# Designing a nanobody against an Actinomycetes transcriptional regulator

Our target is a transcriptional regulator from Actinomycetes: MRLGHLERSIMETLWQHPDGMFAQQLADALPSKPAVTTVLTVLVRLSHKELVSRHREGRAHLYKATEDRDAFVAESMRVALDQAGDVEAAVMRFVGTVSPEVTAALRAALREHELDGDPR

Our starting nanobody, numbered sequentially along its chain, is: QVQLQESGGGLEQPGGSLRLSCATSGVISNLFAMGWYRQAPGKQRELVATFFSGASNYYADFVEGRFTISRDNAKNTVYLQMNGLRPEDTAVYYCHARFLDAEVLSLDDYWGQGTQVTVSS

Structure prediction before any mutation:
Amino acid sequence: MRLGHLERSIMETLWQHPDGMFAQQLADALPSKPAVTTVLTVLVRLSHKELVSRHREGRAHLYKATEDRDAFVAESMRVALDQAGDVEAAVMRFVGTVSPEVTAALRAALREHELDGDPR
Amino acid sequence: QVQLQESGGGLEQPGGSLRLSCATSGVISNLFAMGWYRQAPGKQRELVATFFSGASNYYADFVEGRFTISRDNAKNTVYLQMNGLRPEDTAVYYCHARFLDAEVLSLDDYWGQGTQVTVSS
Repeated sequence: MRLGHLERSIMETLWQHPDGMFAQQLADALPSKPAVTTVLTVLVRLSHKELVSRHREGRAHLYKATEDRDAFVAESMRVALDQAGDVEAAVMRFVGTVSPEVTAALRAALREHELDGDPR
Repeated sequence: QVQLQESGGGLEQPGGSLRLSCATSGVISNLFAMGWYRQAPGKQRELVATFFSGASNYYADFVEGRFTISRDNAKNTVYLQMNGLRPEDTAVYYCHARFLDAEVLSLDDYWGQGTQVTVSS
């Protein structure tokens, strides 16, 4: 999933505040100090993308990210792989470009899934 | 305060066209967005299209370029032009509006009663 600059800034802010934020609080927290109506437009679009949910609090709404940052990143990786014409080739290229730290994390994650996937 | 009235639904054949209309009554000075949702039997209500004041329109992926939302400000009416209709488009279509509550800087939702669209299989 690709996010525009303001969309990304809003998502980063919401991920830092899992209990949610009002639109005015978001506008105040963002470096660019956008108008609240601009923030509301972006929040509606993020809601259409299912990245943000809103929850009524009295007469106003509290906005939250639907999932945390790691879940967003994992879904983005899955979507990218689903678009591959040759998944094996795509994965081989990806592994060849990542840092040793990421390689170690991938190896650990794959080993954990093999243990969870034990047929017994 | 604000009332939404849908019209234009009906029975159509696959590949056919319908134009839905949503007339608003009451004060529209704080209109933020208008659009259409749909609900098929046994399914959740889902977004079809949204018209934003001062921004680009939004369409759900399943629309695939077949529907166009537009607004006539002089008539306080929003339209959904539906072309290339398919049986899976069969649903009750609801007009939806969001108004800015300037006192608390939040968006309030208003819904129409719905209009049935049926596309024969």

Every structure and outcome here is a computational prediction, and none comes from a laboratory measurement.

## 1. Y58S and L100K

We begin with two mutations in the binder. Tyr58, in CDR2, rests against the target's His48, while Leu100, in CDR3, just grazes the target's Thr37 and Leu40.

This mutant is expected to be a far weaker binder, so the starting design remains the parent sequence. No reliable binding pose emerges. A charged lysine may be unwelcome beside the target's Leu40, but we cannot separate the two mutations here.

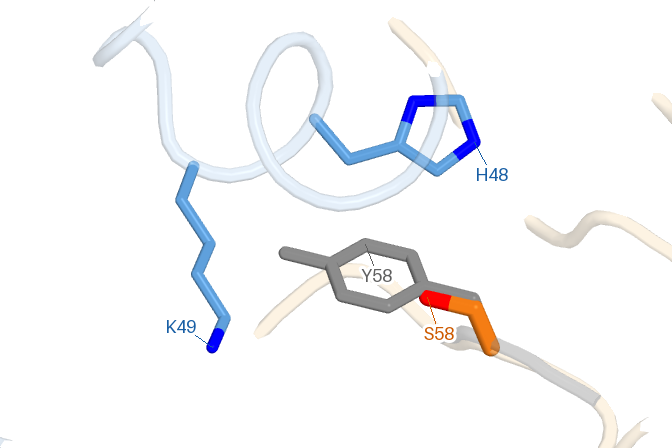
Y58S laid onto the parent's pose near target His48 and Lys49, with the old side chain gray, the new one orange and target residues blue. The close-ups each come from a single predicted structure, whose polar contacts are dashed; only those that persist from model to model count as bonds in the text.

## 2. S106D

Ser106, in CDR3, lies against the target's Ala60 and hydrogen-bonds to both the backbone and side chain of its His61.

With aspartate here, predicted affinity increases sharply, and this mutant becomes the parent sequence. Asp106 keeps those contacts, packs against target His61 and Tyr63, and adds a hydrogen bond to Tyr63. The carboxylate probably engages this strand more fully than a hydroxyl can, outweighing the loss of the backbone hydrogen bond from binder Leu107 to target Arg54.

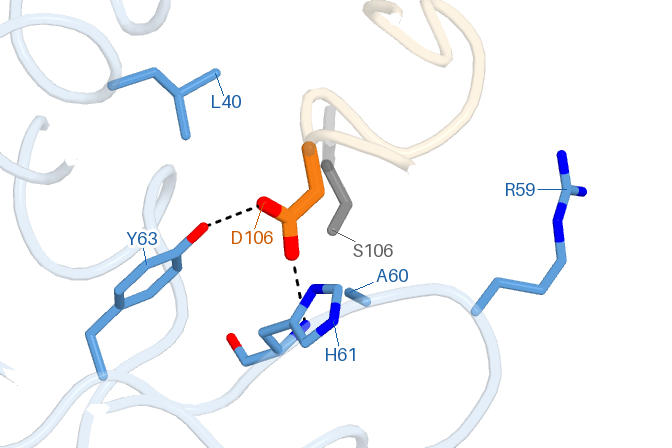
S106D beside target Ala60, His61 and Tyr63.

## 3. L100A and L105G

Now two CDR3 leucines shrink. Leu100 only brushes the target's Thr37 and Leu40, whereas Leu105 packs against its Val36.

The pair is predicted to destabilize the complex severely, and we keep neither. The binder cannot be placed with confidence. Lost hydrophobic surface could be responsible, as could a loop made floppier by glycine.

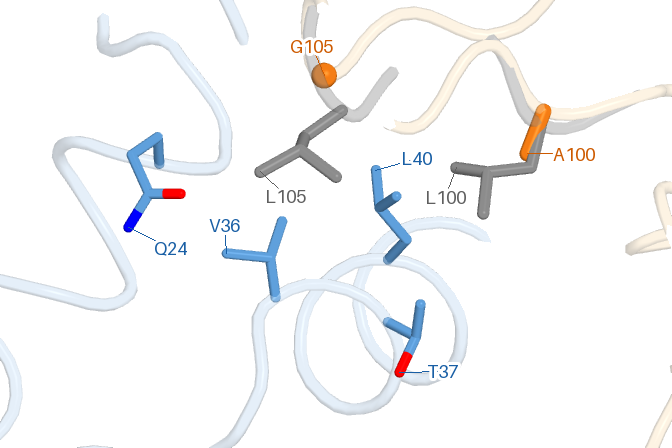
L100A and L105G laid onto the parent's pose near target Val36, Thr37 and Leu40.

## 4. Y58V

Back in CDR2, Tyr58, whose ring leans on the target's His48, becomes a small, branched valine.

Predicted affinity is essentially unchanged, and the parent sequence stays. Val58 makes only glancing contact with target Arg45 and His48, and that histidine switches its hydrogen bond from binder Thr50 to binder Tyr37. The ring seems dispensable, perhaps because its neighbors can rearrange.

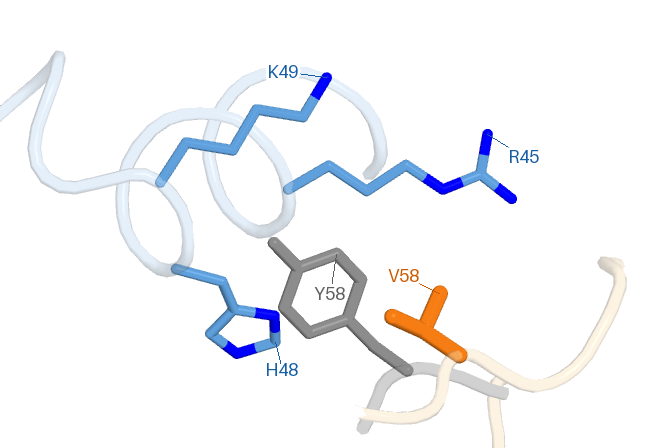
Y58V with target Arg45, His48 and Lys49.

## 5. V104W and D106V

In CDR3, Val104, which touches the target's Arg59, grows into tryptophan. Meanwhile Asp106, hydrogen-bonded to target His61 and Tyr63, becomes valine.

This mutant underperforms badly in silico and is dropped. There is no trustworthy pose to inspect. Valine's side chain cannot make the aspartate's hydrogen bonds, which is a plausible cause, though the bulky tryptophan may contribute.

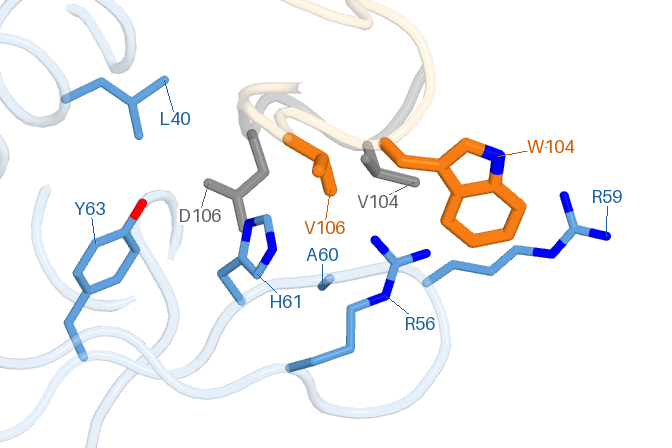
V104W and D106V near target Arg59, Ala60, His61 and Tyr63.

## 6. D106Y

Here binder Asp106 changes alone, so a tyrosine takes its place beside the target's Ala60, His61 and Tyr63.

Predicted affinity decreases steeply, and aspartate stays. The modelled binder finds no convincing position. Tyrosine can hydrogen-bond, but its large ring probably carries the hydroxyl well beyond the partners that aspartate reaches.

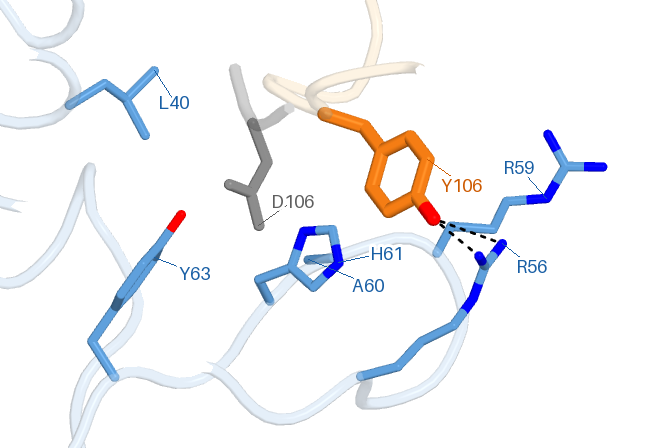
D106Y near target Ala60, His61 and Tyr63.

## 7. D106Q

What about glutamine? It offers a longer, neutral side chain where binder Asp106 bonds to the target's His61 and Tyr63.

The result is expected to be a much weaker binder, and we set it aside. Gln106 still touches target Ala60 and bonds to the His61 backbone, but it loses the side chains of His61 and Tyr63. Binder Val104 also leaves target Arg59, and binder Asp108 loses its salt bridge to target Arg56. A poor fit at this one position apparently unsettles the surrounding loop.

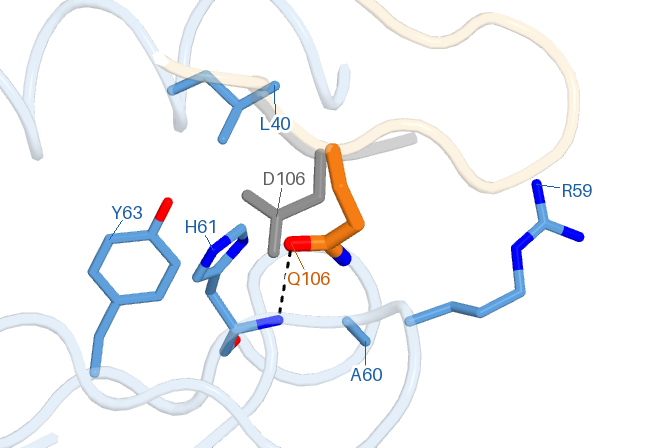
D106Q with target Arg59, Ala60, His61 and Tyr63.

## 8. D101E and L107P

Asp101, in CDR3, forms a salt bridge with the target's Arg59 and now gains a methylene. Binder Leu107, which sits against target Leu40, becomes proline.

Together they are predicted to destabilize the complex greatly, so the parent sequence stands. With no dependable pose, we can only infer why. Proline restricts the backbone and offers less hydrophobic reach, although the longer acid could also matter.

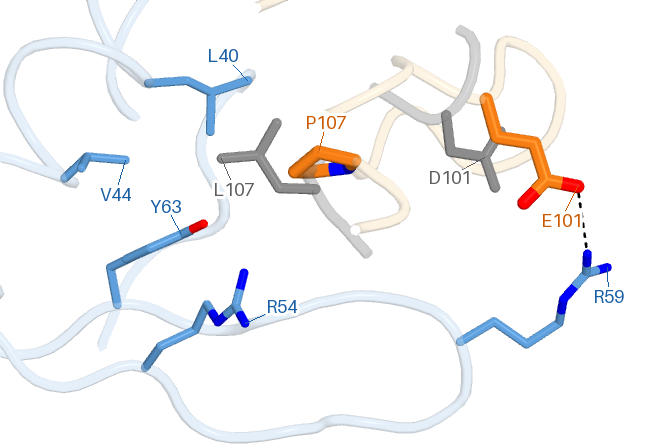
D101E and L107P near target Leu40, Arg54 and Arg59.

## 9. L105S and D106N

Binder Leu105, on the target's Val36, becomes serine. Binder Asp106, the partner of target His61 and Tyr63, becomes its neutral counterpart, asparagine.

In silico, this mutant underperforms by a wide margin and is discarded. Ser105 still touches Val36. Asn106 holds on to Ala60 and His61 and bonds to the backbone of target Arg59, and binder Leu107 regains its backbone bond to target Arg54. Notice, though, that the Tyr63 contact is gone. That loss and the missing charge may explain the result, but the smaller side chain at 105 could share the blame.

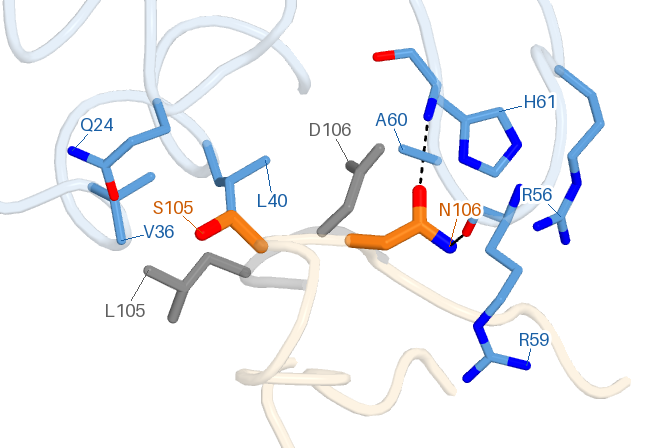
L105S and D106N with target Val36, Arg59, Ala60 and His61.

## 10. F32H and R98M

Phe32, in CDR1, packs against the target's Leu40 and Thr41. Arg98, in CDR3, touches target Val44 and lies close to target Arg54.

Predicted affinity increases, and both mutations join S106D in the parent sequence. His32 contacts target Thr37 and Thr41 and hydrogen-bonds to the latter. Met98 keeps the Val44 contact without putting a positive charge beside Arg54. The new hydrogen bond and the relief from repulsion are both reasonable explanations, and this pair cannot tell us which matters more.

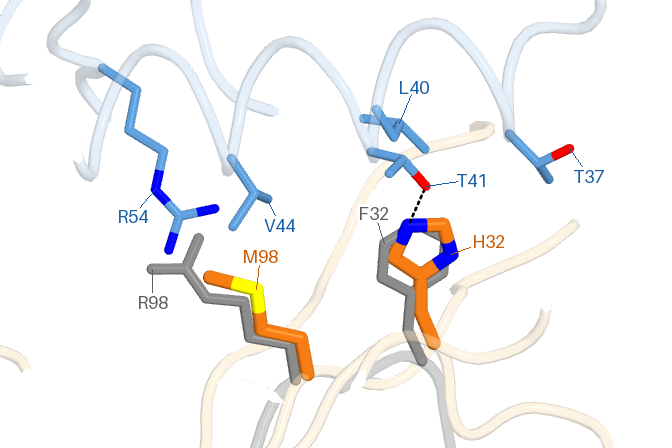
F32H and R98M with target Thr37, Thr41, Val44 and Arg54.

## 11. G54K and L105K

Two lysines come in next. One replaces Gly54 in CDR2, which has no lasting contact with the target, and the other replaces binder Leu105, against target Val36.

The mutant performs about as well as the parent sequence in silico and is not adopted. Binder Lys54 finds no steady partner, Lys105 still packs against Val36, and binder Val104 picks up target Ala60. Lysine's hydrocarbon stem can presumably stand in for leucine.

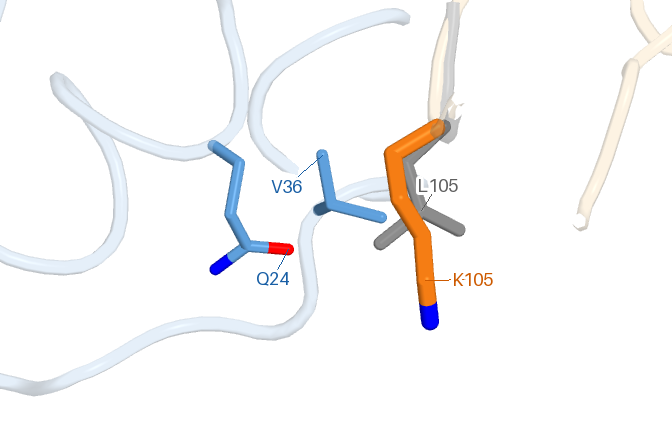
L105K beside target Gln24 and Val36.

## 12. H32N and F52Y

Binder His32 touches the target's Thr37 and bonds to its Thr41. Phe52, in CDR2, lies along the same target helix, across Thr41, Val44 and Arg45.

We get what is expected to be a weaker binder, so neither mutation is kept. Asn32 preserves the hydrogen bond but loses the packing. Tyr52 shifts from Thr41 to target His48 and bonds to it, while binder Thr50 now merely touches that histidine. The backbone bond from binder Ser56 to Arg45 disappears, as does the salt bridge from binder Asp101 to target Arg59. The new hydrogen bond seems too little to repay these losses.

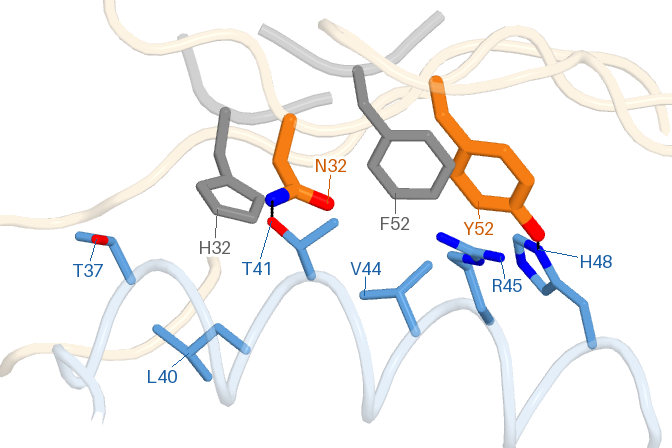
H32N and F52Y with target Thr37, Thr41, Val44, Arg45 and His48.

## 13. N57L

Asn57, in CDR2, only skims the target's Arg45. Leucine is similar in size but nonpolar.

This swap is predicted to destabilize the complex, and asparagine stays. Leu57 makes no persistent target contact, and its neighbor Ser56 loses the backbone hydrogen bond to Arg45. So the asparagine may work indirectly, by holding the loop in shape.

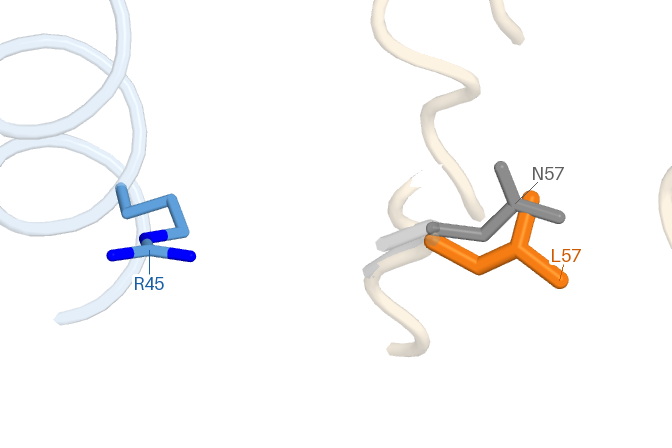
N57L near target Arg45.

## 14. Y58E

In the current parent sequence, Tyr58 rests on the target's His48 and Lys49. Glutamate brings a negative charge to that spot.

Predicted affinity holds about level, so we keep tyrosine. Glu58 touches and hydrogen-bonds to His48 but forms no salt bridge with Lys49. Binder Tyr37 also bonds to His48, while binder Thr50 trades its bond for packing. It looks like an exchange of contacts of similar worth.

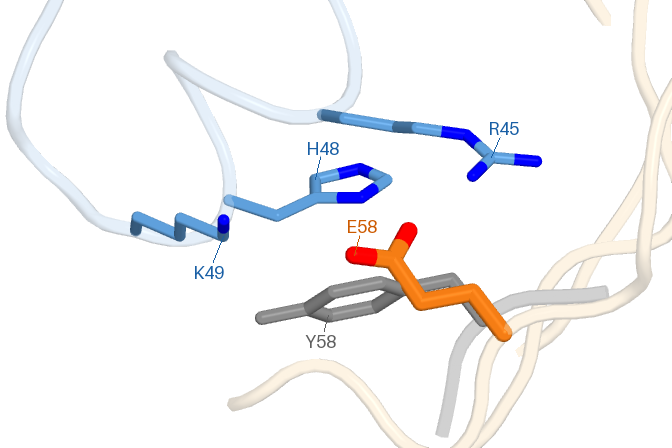
Y58E with target Arg45, His48 and Lys49.

## 15. F52S and E103Q

Binder Phe52, covering the target's Thr41, Val44 and Arg45, shrinks to serine. Glu103, in CDR3, which is salt-bridged to target Arg59, becomes glutamine.

The mutant underperforms in silico and goes no further. Ser52 scarcely reaches Val44, and Gln103 retains only a hydrogen bond to Arg59. Binder Ser53 gains a backbone bond to Thr41, but Ser56 loses its own to Arg45, and Thr50 goes from bonding to target His48 to simply touching it. Lost aromatic packing and lost charge pairing may both contribute.

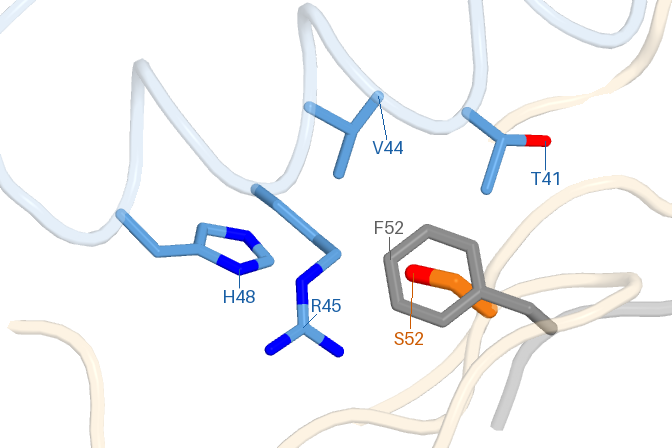
F52S with target Thr41, Val44, Arg45 and His48.

## 16. D101Y and D108S

Two CDR3 acids change together. Asp101 pairs with the target's Arg59, and Asp108 with its Arg56.

Predicted affinity decreases, and both aspartates stay. Tyr101 packs against Arg59 and hydrogen-bonds to it, Ser108 has no stable target partner, and binder Val104 gains contact with target Ala60. Neutral contacts are probably a poor substitute for salt bridges on this arginine-rich surface, though we cannot apportion the cost.

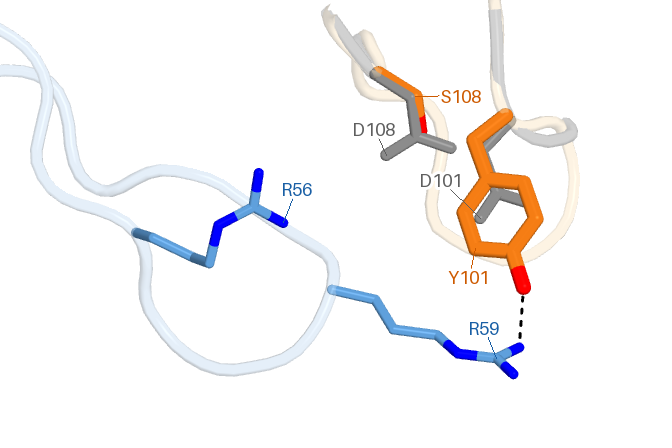
D101Y and D108S with target Arg56 and Arg59.

## 17. T50V and Y58N

In CDR2, Thr50 hydrogen-bonds to the target's His48, and Tyr58 lies against its His48 and Lys49.

The pair is predicted to leave the complex about as stable as before, and the parent sequence is retained. Val50 packs against His48, binder Tyr37 takes over the hydrogen bond, and Asn58 touches and bonds to target Arg45. Once again, this corner seems to accept several arrangements.

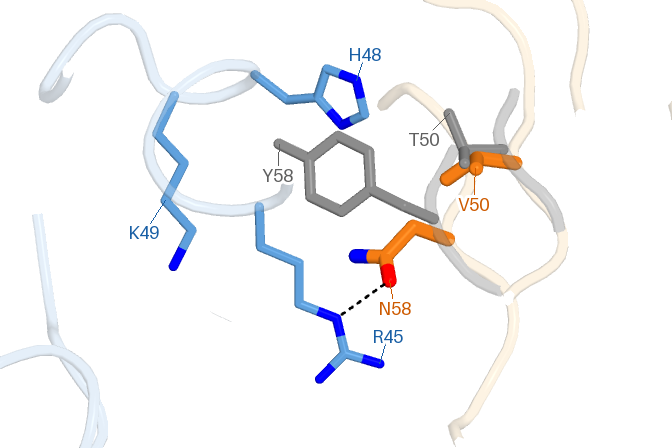
T50V and Y58N with target Arg45, His48 and Lys49.

## What this target wants from a binder

The best design carries S106D, F32H and R98M. It is expected to be a far stronger binder than the starting nanobody, with moderate confidence in its modelled interface.

Here is its sequence: QVQLQESGGGLEQPGGSLRLSCATSGVISNLHAMGWYRQAPGKQRELVATFFSGASNYYADFVEGRFTISRDNAKNTVYLQMNGLRPEDTAVYYCHAMFLDAEVLDLDDYWGQGTQVTVSS

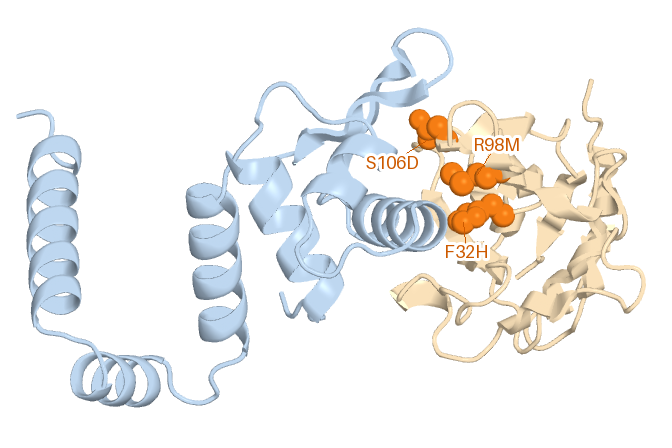
The whole final complex, with the target pale blue, the binder pale orange and the side chains changed by F32H, R98M and S106D as orange spheres.

Above all, the predictions favor aspartate at binder position 106, a short acid that reaches the target's His61 and Tyr63. Serine, glutamine and tyrosine each fare far worse there, as do the double mutants containing valine or asparagine.

They also favor an acidic CDR3, with Asp101 and Glu103 facing target Arg59, Asp108 facing target Arg56, and Asp109 facing target Arg54. Along the target's helix, they favor a neutral Met98 on Val44, a hydrogen-bonding His32 ring at Thr41, and hydrophobic cover from Phe52 and Leu107. Remember that these preferences rest on paired mutations or, for Asp109, on the structure alone.

Binder position 58 accepts several side chains without improvement, and position 105 appears to tolerate lysine's long stem, while Asn57 is better kept than turned into leucine. The predictions argue against neutralizing the CDR3 acids, shrinking the rings that meet the helix and, more tentatively, putting glycine or proline into the stretch of CDR3 around Asp106.